The target is the bacterio-opsin activator from Halobacteria, possibly a single domain of it.

Target sequence: MAVVTELHVASDSFPLGTLLTANDEFHVEFERLVPAGGQVLPIFWAWGGEFDSFESRVRSSRFVDDLTVVERVQGRTLYSVVWNSDVYGFVDGLAEANGVILHARGYDDQSWNFRLLFHSHERLSSFHDYLLAHDVPFTLGRLQTLSEANLRDERIDLTNEQREALFLAFERGYFDSPSRVTLTELADELEITQQALSQRIRRGNEQLLEHLFADELYA

Starting minibinder sequence: SFDFTLTAPPGSTPADRRREYRASLQAALDELDDAEDDLDDDDYDEDEAELLEFVRNFLEDVRESLRNN

Predicted structure:
């Protein structure tokens, strides 16, 4: 049985994460990546920050042999990159365990999420042992069958906080007409300010709308 | 799907991280026990049962690994 799991790590837990997201407001996204010939994660989207300073930082890194702008679309830039072999850190452990990266995203809060495919529990266990042996801080959880994972729906770029806020708002009837709950009541339940909740809902809805309209960008 | 959390948090000593990880392992095993107890043979879902068996095998491998370290 093949399973998909979620791995959460901090940007400073691996060289790639430190390089791309530790020092700024950027999001980066790698999608449907399969290791090939030592070139893992060779193409990624970036958005949310200042591109010129990002490009200068990445191009000046000892881990980067080349960085090319492939396309700029609606405040997002697609990069092609040639890494040298020392950038991956714990990601090398996936190759040893024959794990597949289905999706990887770095967030503006110094966190990363990886969606990983393993075809046996022994392989997942091998990767887990690798993380522990190398003292990598992580959170591992949520197992799904491959059929249940539905990779298209899981590509919506919601932070955990945005997902939590949107789900609670939906479940409690905030979006009903008339609304069945106030924003203040939801914020109290989440133990955050009304302003923080409003921002999470707004940013989460923006991500959903960007996902909905993504096909129109490539049609 | 089966939701669980195994956390090896940052900071502290390796011994402290292993203690927190063992605690998260026990919580995950307790959640798994509950999910296995909730399986109903009359409404048996073979895909769910197979997933829970996968999770059981994985978490037992984790427990064994921690005994050796």
């Amino acid at each position: 049985m093949a399973v998909v799991t979620e791995l959460h790590v901090a940007s400073d837990s691996f060289p790639l994460g430190t390089l791309l997201t530790a020092n700024d407001e950027f999001h980066v996204e790698f999608e449907r990546l399969v290791p090939a010939g030592g070139q893992v994660l060779p193409i990624f989207w970036a958005w949310g920050g200042e591109f010129d300073s990002f490009e200068s930082r990445v191009r000046s890194s000892r881990f980067v042999d080349d960085l090319t702008v492939v396309e700029r679309v609606q405040g997002r830039t697609l990069y092609s990159v040639v890494w040298n072999s020392d950038v991956y850190g714990f990601v090398d452990g996936l190759a040893e365990a024959n794990g597949v990266i289905l999706h990887a995203r770095g967030y503006d809060d110094q966190s990363w999420n990886f969606r990983l495919l393993f075809h046996s529990h022994e392989r997942l266990s091998s990767f887990h042992d690798y993380l522990l042996a190398h003292d990598v801080p992580f959170t591992l959880g949520r197992l799904q069958t491959l059929s249940e994972a539905n990779l298209r729906d899981e590509r919506i770029d919601l932070t955990n906080e945005q997902r939590e806020a949107l789900f609670l708002a939906f479940e409690r009837g905030y979006f009903d007409s008339p609304s069945r709950v106030t924003l203040t009541e939801l914020a109290d339940e989440l133990e955050i300010t009304q302003q923080a909740l409003s921002q999470r809902i707004r940013r989460g809805n923006e991500q959903l709308l960007e996902h909905l309209f993504a096909d129109e960008l490539y049609a | 799907s089966f939701d669980f959390t195994l956390t090896a948090p940052p900071g502290s000593t390796p011994a402290d991280r292993r203690r927190e990880y063992r605690a998260s392992l026990q919580a995950a095993l307790d959640e798994l026990d509950d999910a296995e107890d909730d399986l109903d043979d009359d409404d048996y879902d073979e895909d769910e049962a197979e997933l829970l068996e996968f999770v059981r095998n994985f978490l037992e491998d984790v427990r064994e690994s921690l005994r050796n370290n």

Every structure and outcome described here is computed, and none is measured.

What happens with L6N, in the binder's first strand? In the starting design, which serves as the first parent, L6 shares a backbone hydrogen bond with target L140.

Prediction: The variant scores far below the parent and has no reliable pose. Asparagine could make the same backbone bond, so the contacts do not explain this. The leucine side chain may help hold the binder's strand in place.

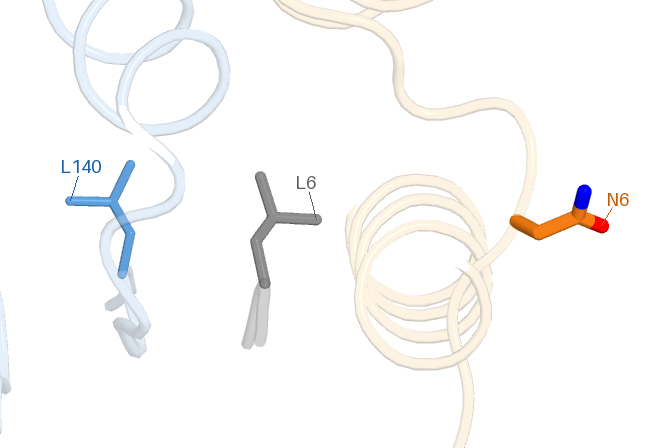
L6N laid onto the parent's pose near target L140, with the old side chain gray, the new one orange and target residues blue. Here and below, any dashes link polar atoms that lie close in one sampled model; only those that persist from model to model count as bonds in the text.

How does T5Q fare? Binder T5, in the same strand, only grazes target T139 and L140.

Prediction: The modelled interface is essentially unchanged. Q5 packs against T139, but the added contact brings no clear benefit, and the parent is kept.

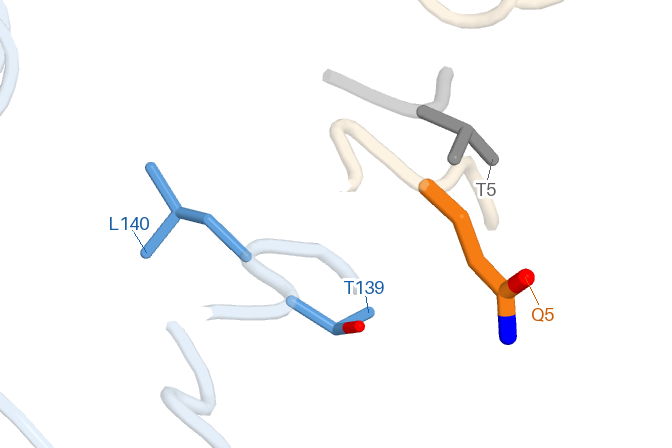
T5Q with target T139 and L140.

What does V55A do? V55, in the binder's second helix, packs against target L143.

Prediction: The substitution is computed to be favorable, and this variant becomes the parent. A55 hardly reaches L143, yet binder F4 gains packing on target L140 and R142, and binder L51 on target V3. The smaller side chain probably lets its neighbors settle closer to the target.

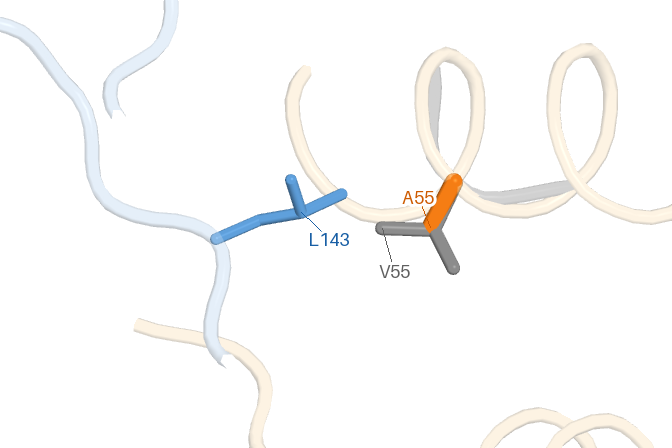
V55A with target L143.

What follows from combining A8Q and Y21H? Binder A8, in the strand, packs on target F138 and shares a backbone hydrogen bond with it. Y21, in the first helix, hydrogen-bonds to target H128 and packs against H128, L132 and F138.

Prediction: The modelled interface improves, and both substitutions join V55A in the parent. Q8 keeps the F138 contacts and adds a hydrogen bond to the backbone of target V136. H21 retains the bond to H128 and the packing on L132 and F138, though not the packing on H128. The added bond may help, but neither substitution can be credited separately.

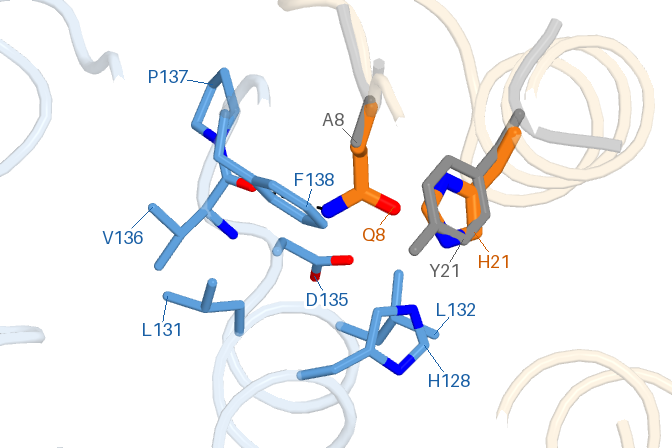
A8Q and Y21H with target residues including H128, L132, V136 and F138.

What is the effect of F2M? F2, in the binder's N-terminal loop, makes a backbone hydrogen bond with target L143.

Prediction: The modelled interface deteriorates sharply, and the pose shifts. M2 finds no stable contact, binder F4 loses its packing on target L140 and R142, and binder T7 loses its hydrogen bond to target T139. The rigid ring may position this loop in a way that flexible methionine cannot.

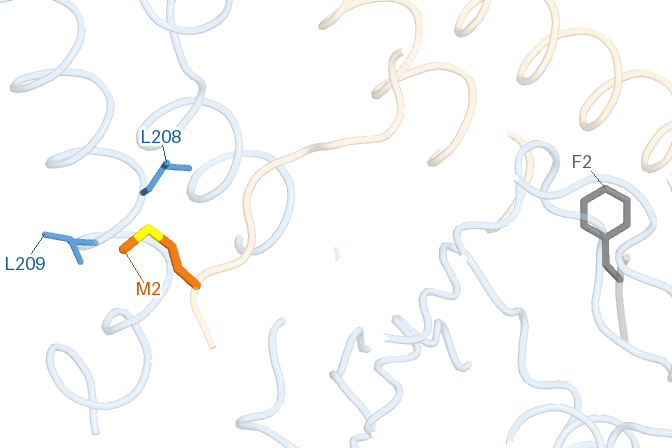
F2M with the parent laid onto the new pose, showing target L208 and L209.

How do F4R and F54L fare together? Binder F4, in the N-terminal loop, lies across target L140, G141, R142 and L143. F54, in the second helix, packs against target V3, S120, H121 and L143.

Prediction: The pair is computed to be strongly unfavorable, with no dependable pose. Arginine brings charge to a largely nonpolar contact, and leucine offers less surface than phenylalanine. Either or both could be responsible.

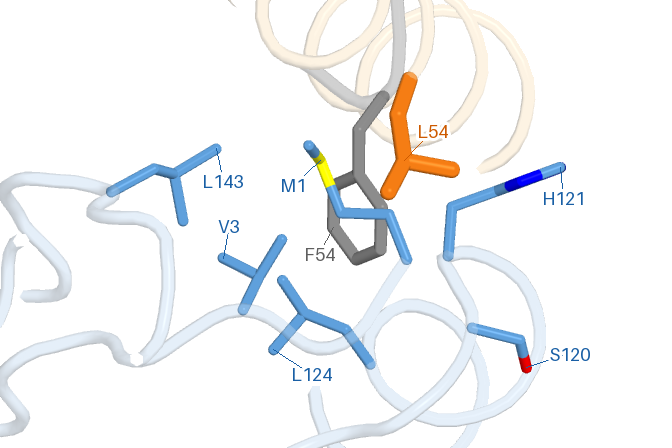
F54L laid onto the parent's pose, with target residues including V3, S120, H121 and L143.

What about F4D alone? It replaces the binder ring that covers target L140 through L143 with a short acidic side chain.

Prediction: This variant falls far below the parent, and its placement is uncertain. A change at position 4 is therefore enough to upset the model. Aspartate probably cannot replace the ring's packing, and its charge would be costly to shield from water.

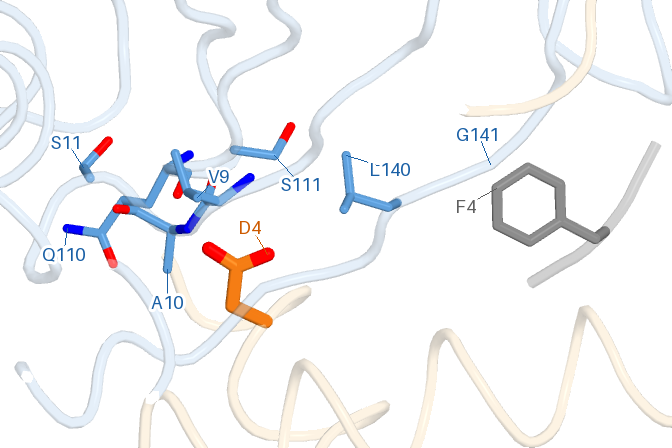
F4D laid onto the parent's pose, with target residues including L140 and G141.

What comes of E50V with F54N? Both lie in the binder's second helix, where E50 packs on target M1, and F54 on target V3, S120, H121 and L143.

Prediction: The modelled interface deteriorates greatly, leaving no trustworthy pose. Small, polar asparagine seems ill suited to the space the ring fills. Valine is also a weaker helix former than glutamate, however, and the two effects cannot be separated.

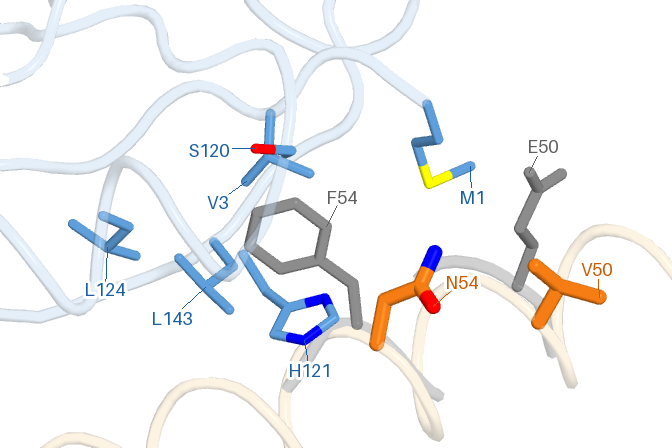
E50V and F54N laid onto the parent's pose, with target residues including M1, V3, H121 and L143.

How does the binder respond to L6I and F58L? Its L6 pairs with the backbone of target L140, while F58, in the second helix, packs against target L124, S125, H128 and L140.

Prediction: The variant scores well below the parent, a large drop, and no convincing pose emerges. Both substitutions preserve hydrophobic character, which suggests that shape matters too. The cause could be the branching of isoleucine, the loss of the ring, or both.

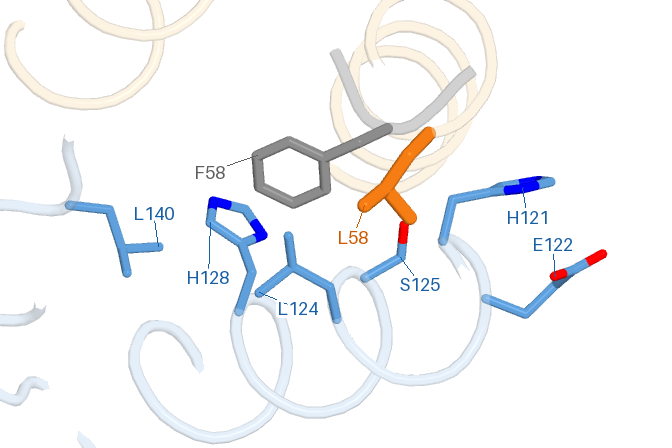
F58L laid onto the parent's pose, with target residues including L124, S125, H128 and L140.

What does lengthening an acid through D61E do? D61, in the binder's second helix, hydrogen-bonds to target S125 and packs against it.

Prediction: The variant scores about level with the parent, which is retained. E61 keeps the S125 contacts and adds a hydrogen bond to target H121, but it also approaches the negatively charged target E122. Repulsion may offset the new bond.

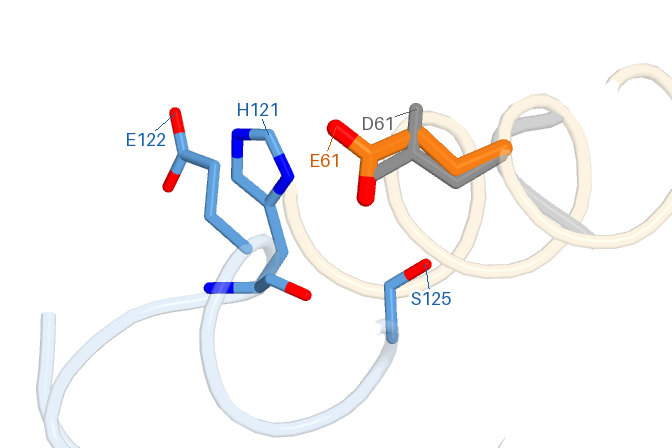
D61E with target H121, E122 and S125.

What is the result of L66I? L66, near the end of the binder's second helix, only brushes target L132.

Prediction: The substitution is computed to be neutral and is not carried forward. I66 likewise makes little contact. Binder T7 gains packing on target T139 and a hydrogen bond to the F138 backbone, while binder H21 trades packing on target F138 for H128. These rearrangements appear to make little net difference.

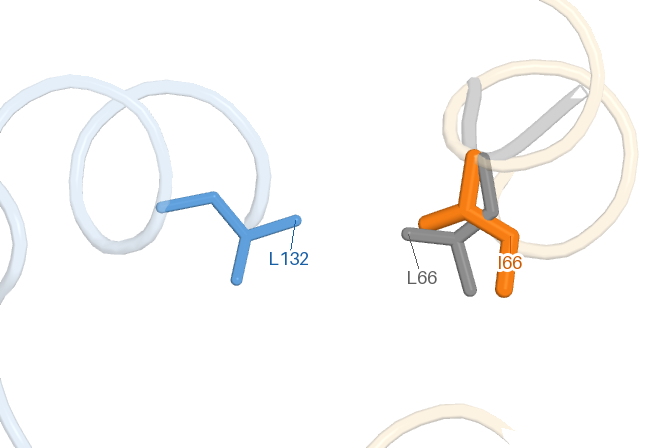
L66I with target L132.

And what of E50D? Binder E50 rests against target M1 from the second helix.

Prediction: The modelled interface holds steady, and the parent stays. D50 still packs on M1, although binder L51 no longer does. The length of this acidic side chain seems to matter little.

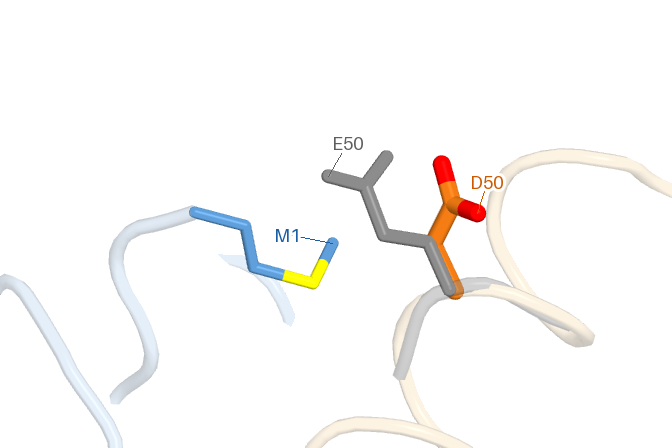
E50D with target M1.

How does F4N fare alongside V62E? Binder F4 covers target L140 through L143, and V62, in the second helix, packs on target H128.

Prediction: The combination is computed to be highly unfavorable and yields no reliable pose. Losing the F4 ring would fit the earlier results. E62 might also be repelled by target D129, next to H128, but its contribution is not isolated.

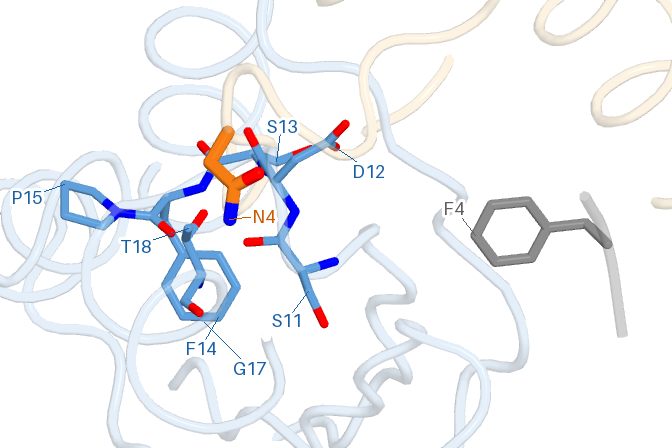
F4N laid onto the parent's pose, with target residues including S11, D12, S13 and F14.

What happens with H21R? H21, in the binder's first helix, hydrogen-bonds to target H128 and packs against target L132 and F138.

Prediction: The variant scores far below the parent, with no well-defined pose. Tyrosine and histidine both offer this site a flat ring that can form a hydrogen bond. Long, positively charged arginine probably fits poorly beside the nonpolar L132 and F138.

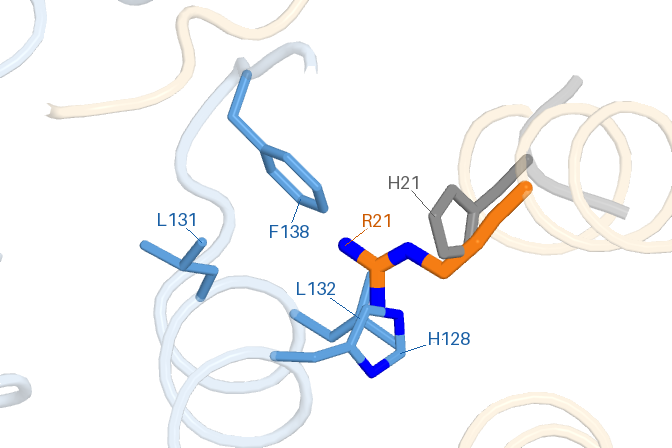
H21R laid onto the parent's pose, with target H128, L131, L132 and F138.

What does P10A change? P10, in the loop after the binder's strand, packs against target P137.

Prediction: There is no appreciable change in the modelled interface, so the parent is kept. A10 also packs on P137, suggesting that a small nonpolar side chain suffices without the rigidity of proline.

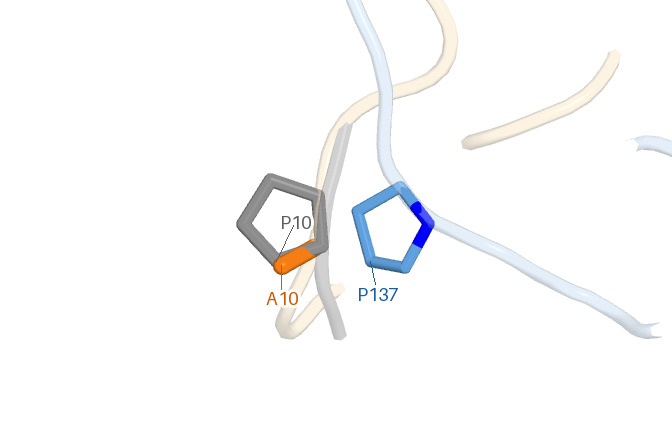
P10A with target P137.

What follows from D3G with L51V? Binder D3, in the N-terminal loop, forms a salt bridge with target R142. L51, in the second helix, packs on target M1, V3, L143 and Q144.

Prediction: The pair scores roughly even with the parent and is not adopted. G3 gives up the salt bridge, and V51 packs only on L143 and Q144. Meanwhile binder D47 gains packing on target T145, and binder F54 on target M1. These gains may compensate, or the lost contacts may contribute little.

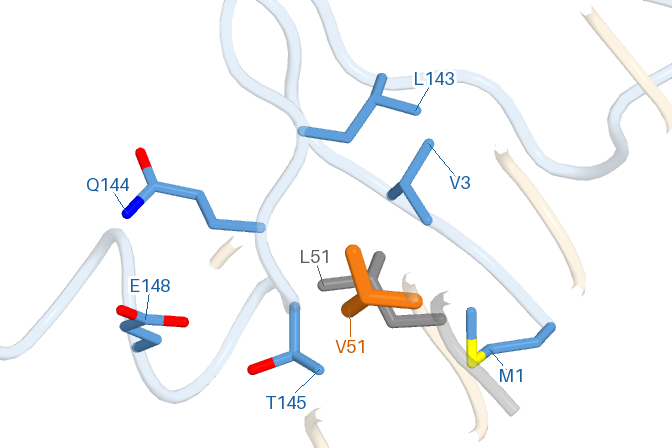
L51V with target residues including M1, V3, L143 and Q144.

How does F4E fare? It puts an acid longer than aspartate where the binder's ring packs across target L140 through L143.

Prediction: The modelled interface deteriorates severely, and no credible pose is found. Neither the extra length nor the possibility of pairing with target R142 makes up for the change. As with aspartate, lost ring packing and added charge are the likely causes.

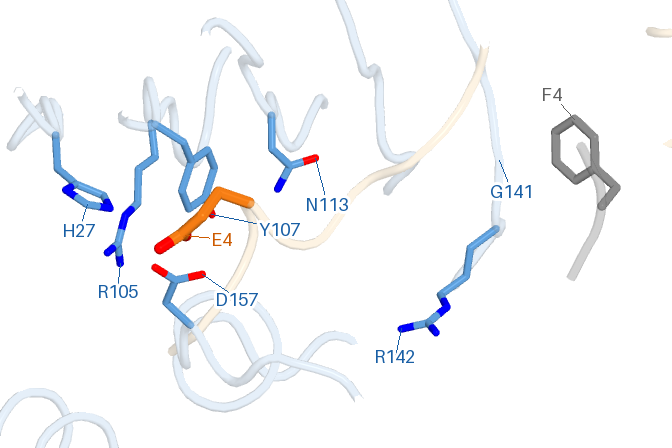
F4E laid onto the parent's pose, with target residues including G141 and R142.

The best design overall carries V55A, A8Q and Y21H. It scores far above the starting design, and its interface is predicted with confidence.

Final sequence: SFDFTLTQPPGSTPADRRREHRASLQAALDELDDAEDDLDDDDYDEDEAELLEFARNFLEDVRESLRNN

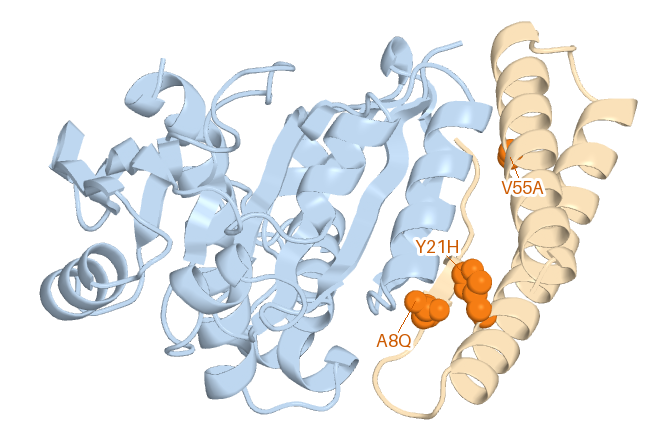
The final complex, with the target pale blue, the binder pale orange and the side chains that differ from the start as orange spheres.

The predictions favor a binder that pairs its backbone with the target's F138 to L143 strand through positions 2, 6 and 8, and lays a helix against the target's H121 to D129 stretch. They favor phenylalanine at binder positions 2 and 4 and leucine at 6. Keeping binder F54 and F58 against the surface formed by target V3, L124, L140 and L143 is also the safer choice, although both were changed only in pairs.

Beside target L143, small alanine is preferred to valine at binder position 55. Binder position 21 suits a hydrogen-bonding ring near target H128, L132 and F138, and histidine there is favored in combination with binder Q8, which reaches the target's V136 backbone. Binder positions 5, 10, 50, 61 and 66 tolerate the modest changes tried, as do 3 and 51 together, without a predicted gain.

On these predictions, the things to avoid in the binder are charged or polar replacements for F4, methionine at 2, asparagine at 6 and arginine at 21.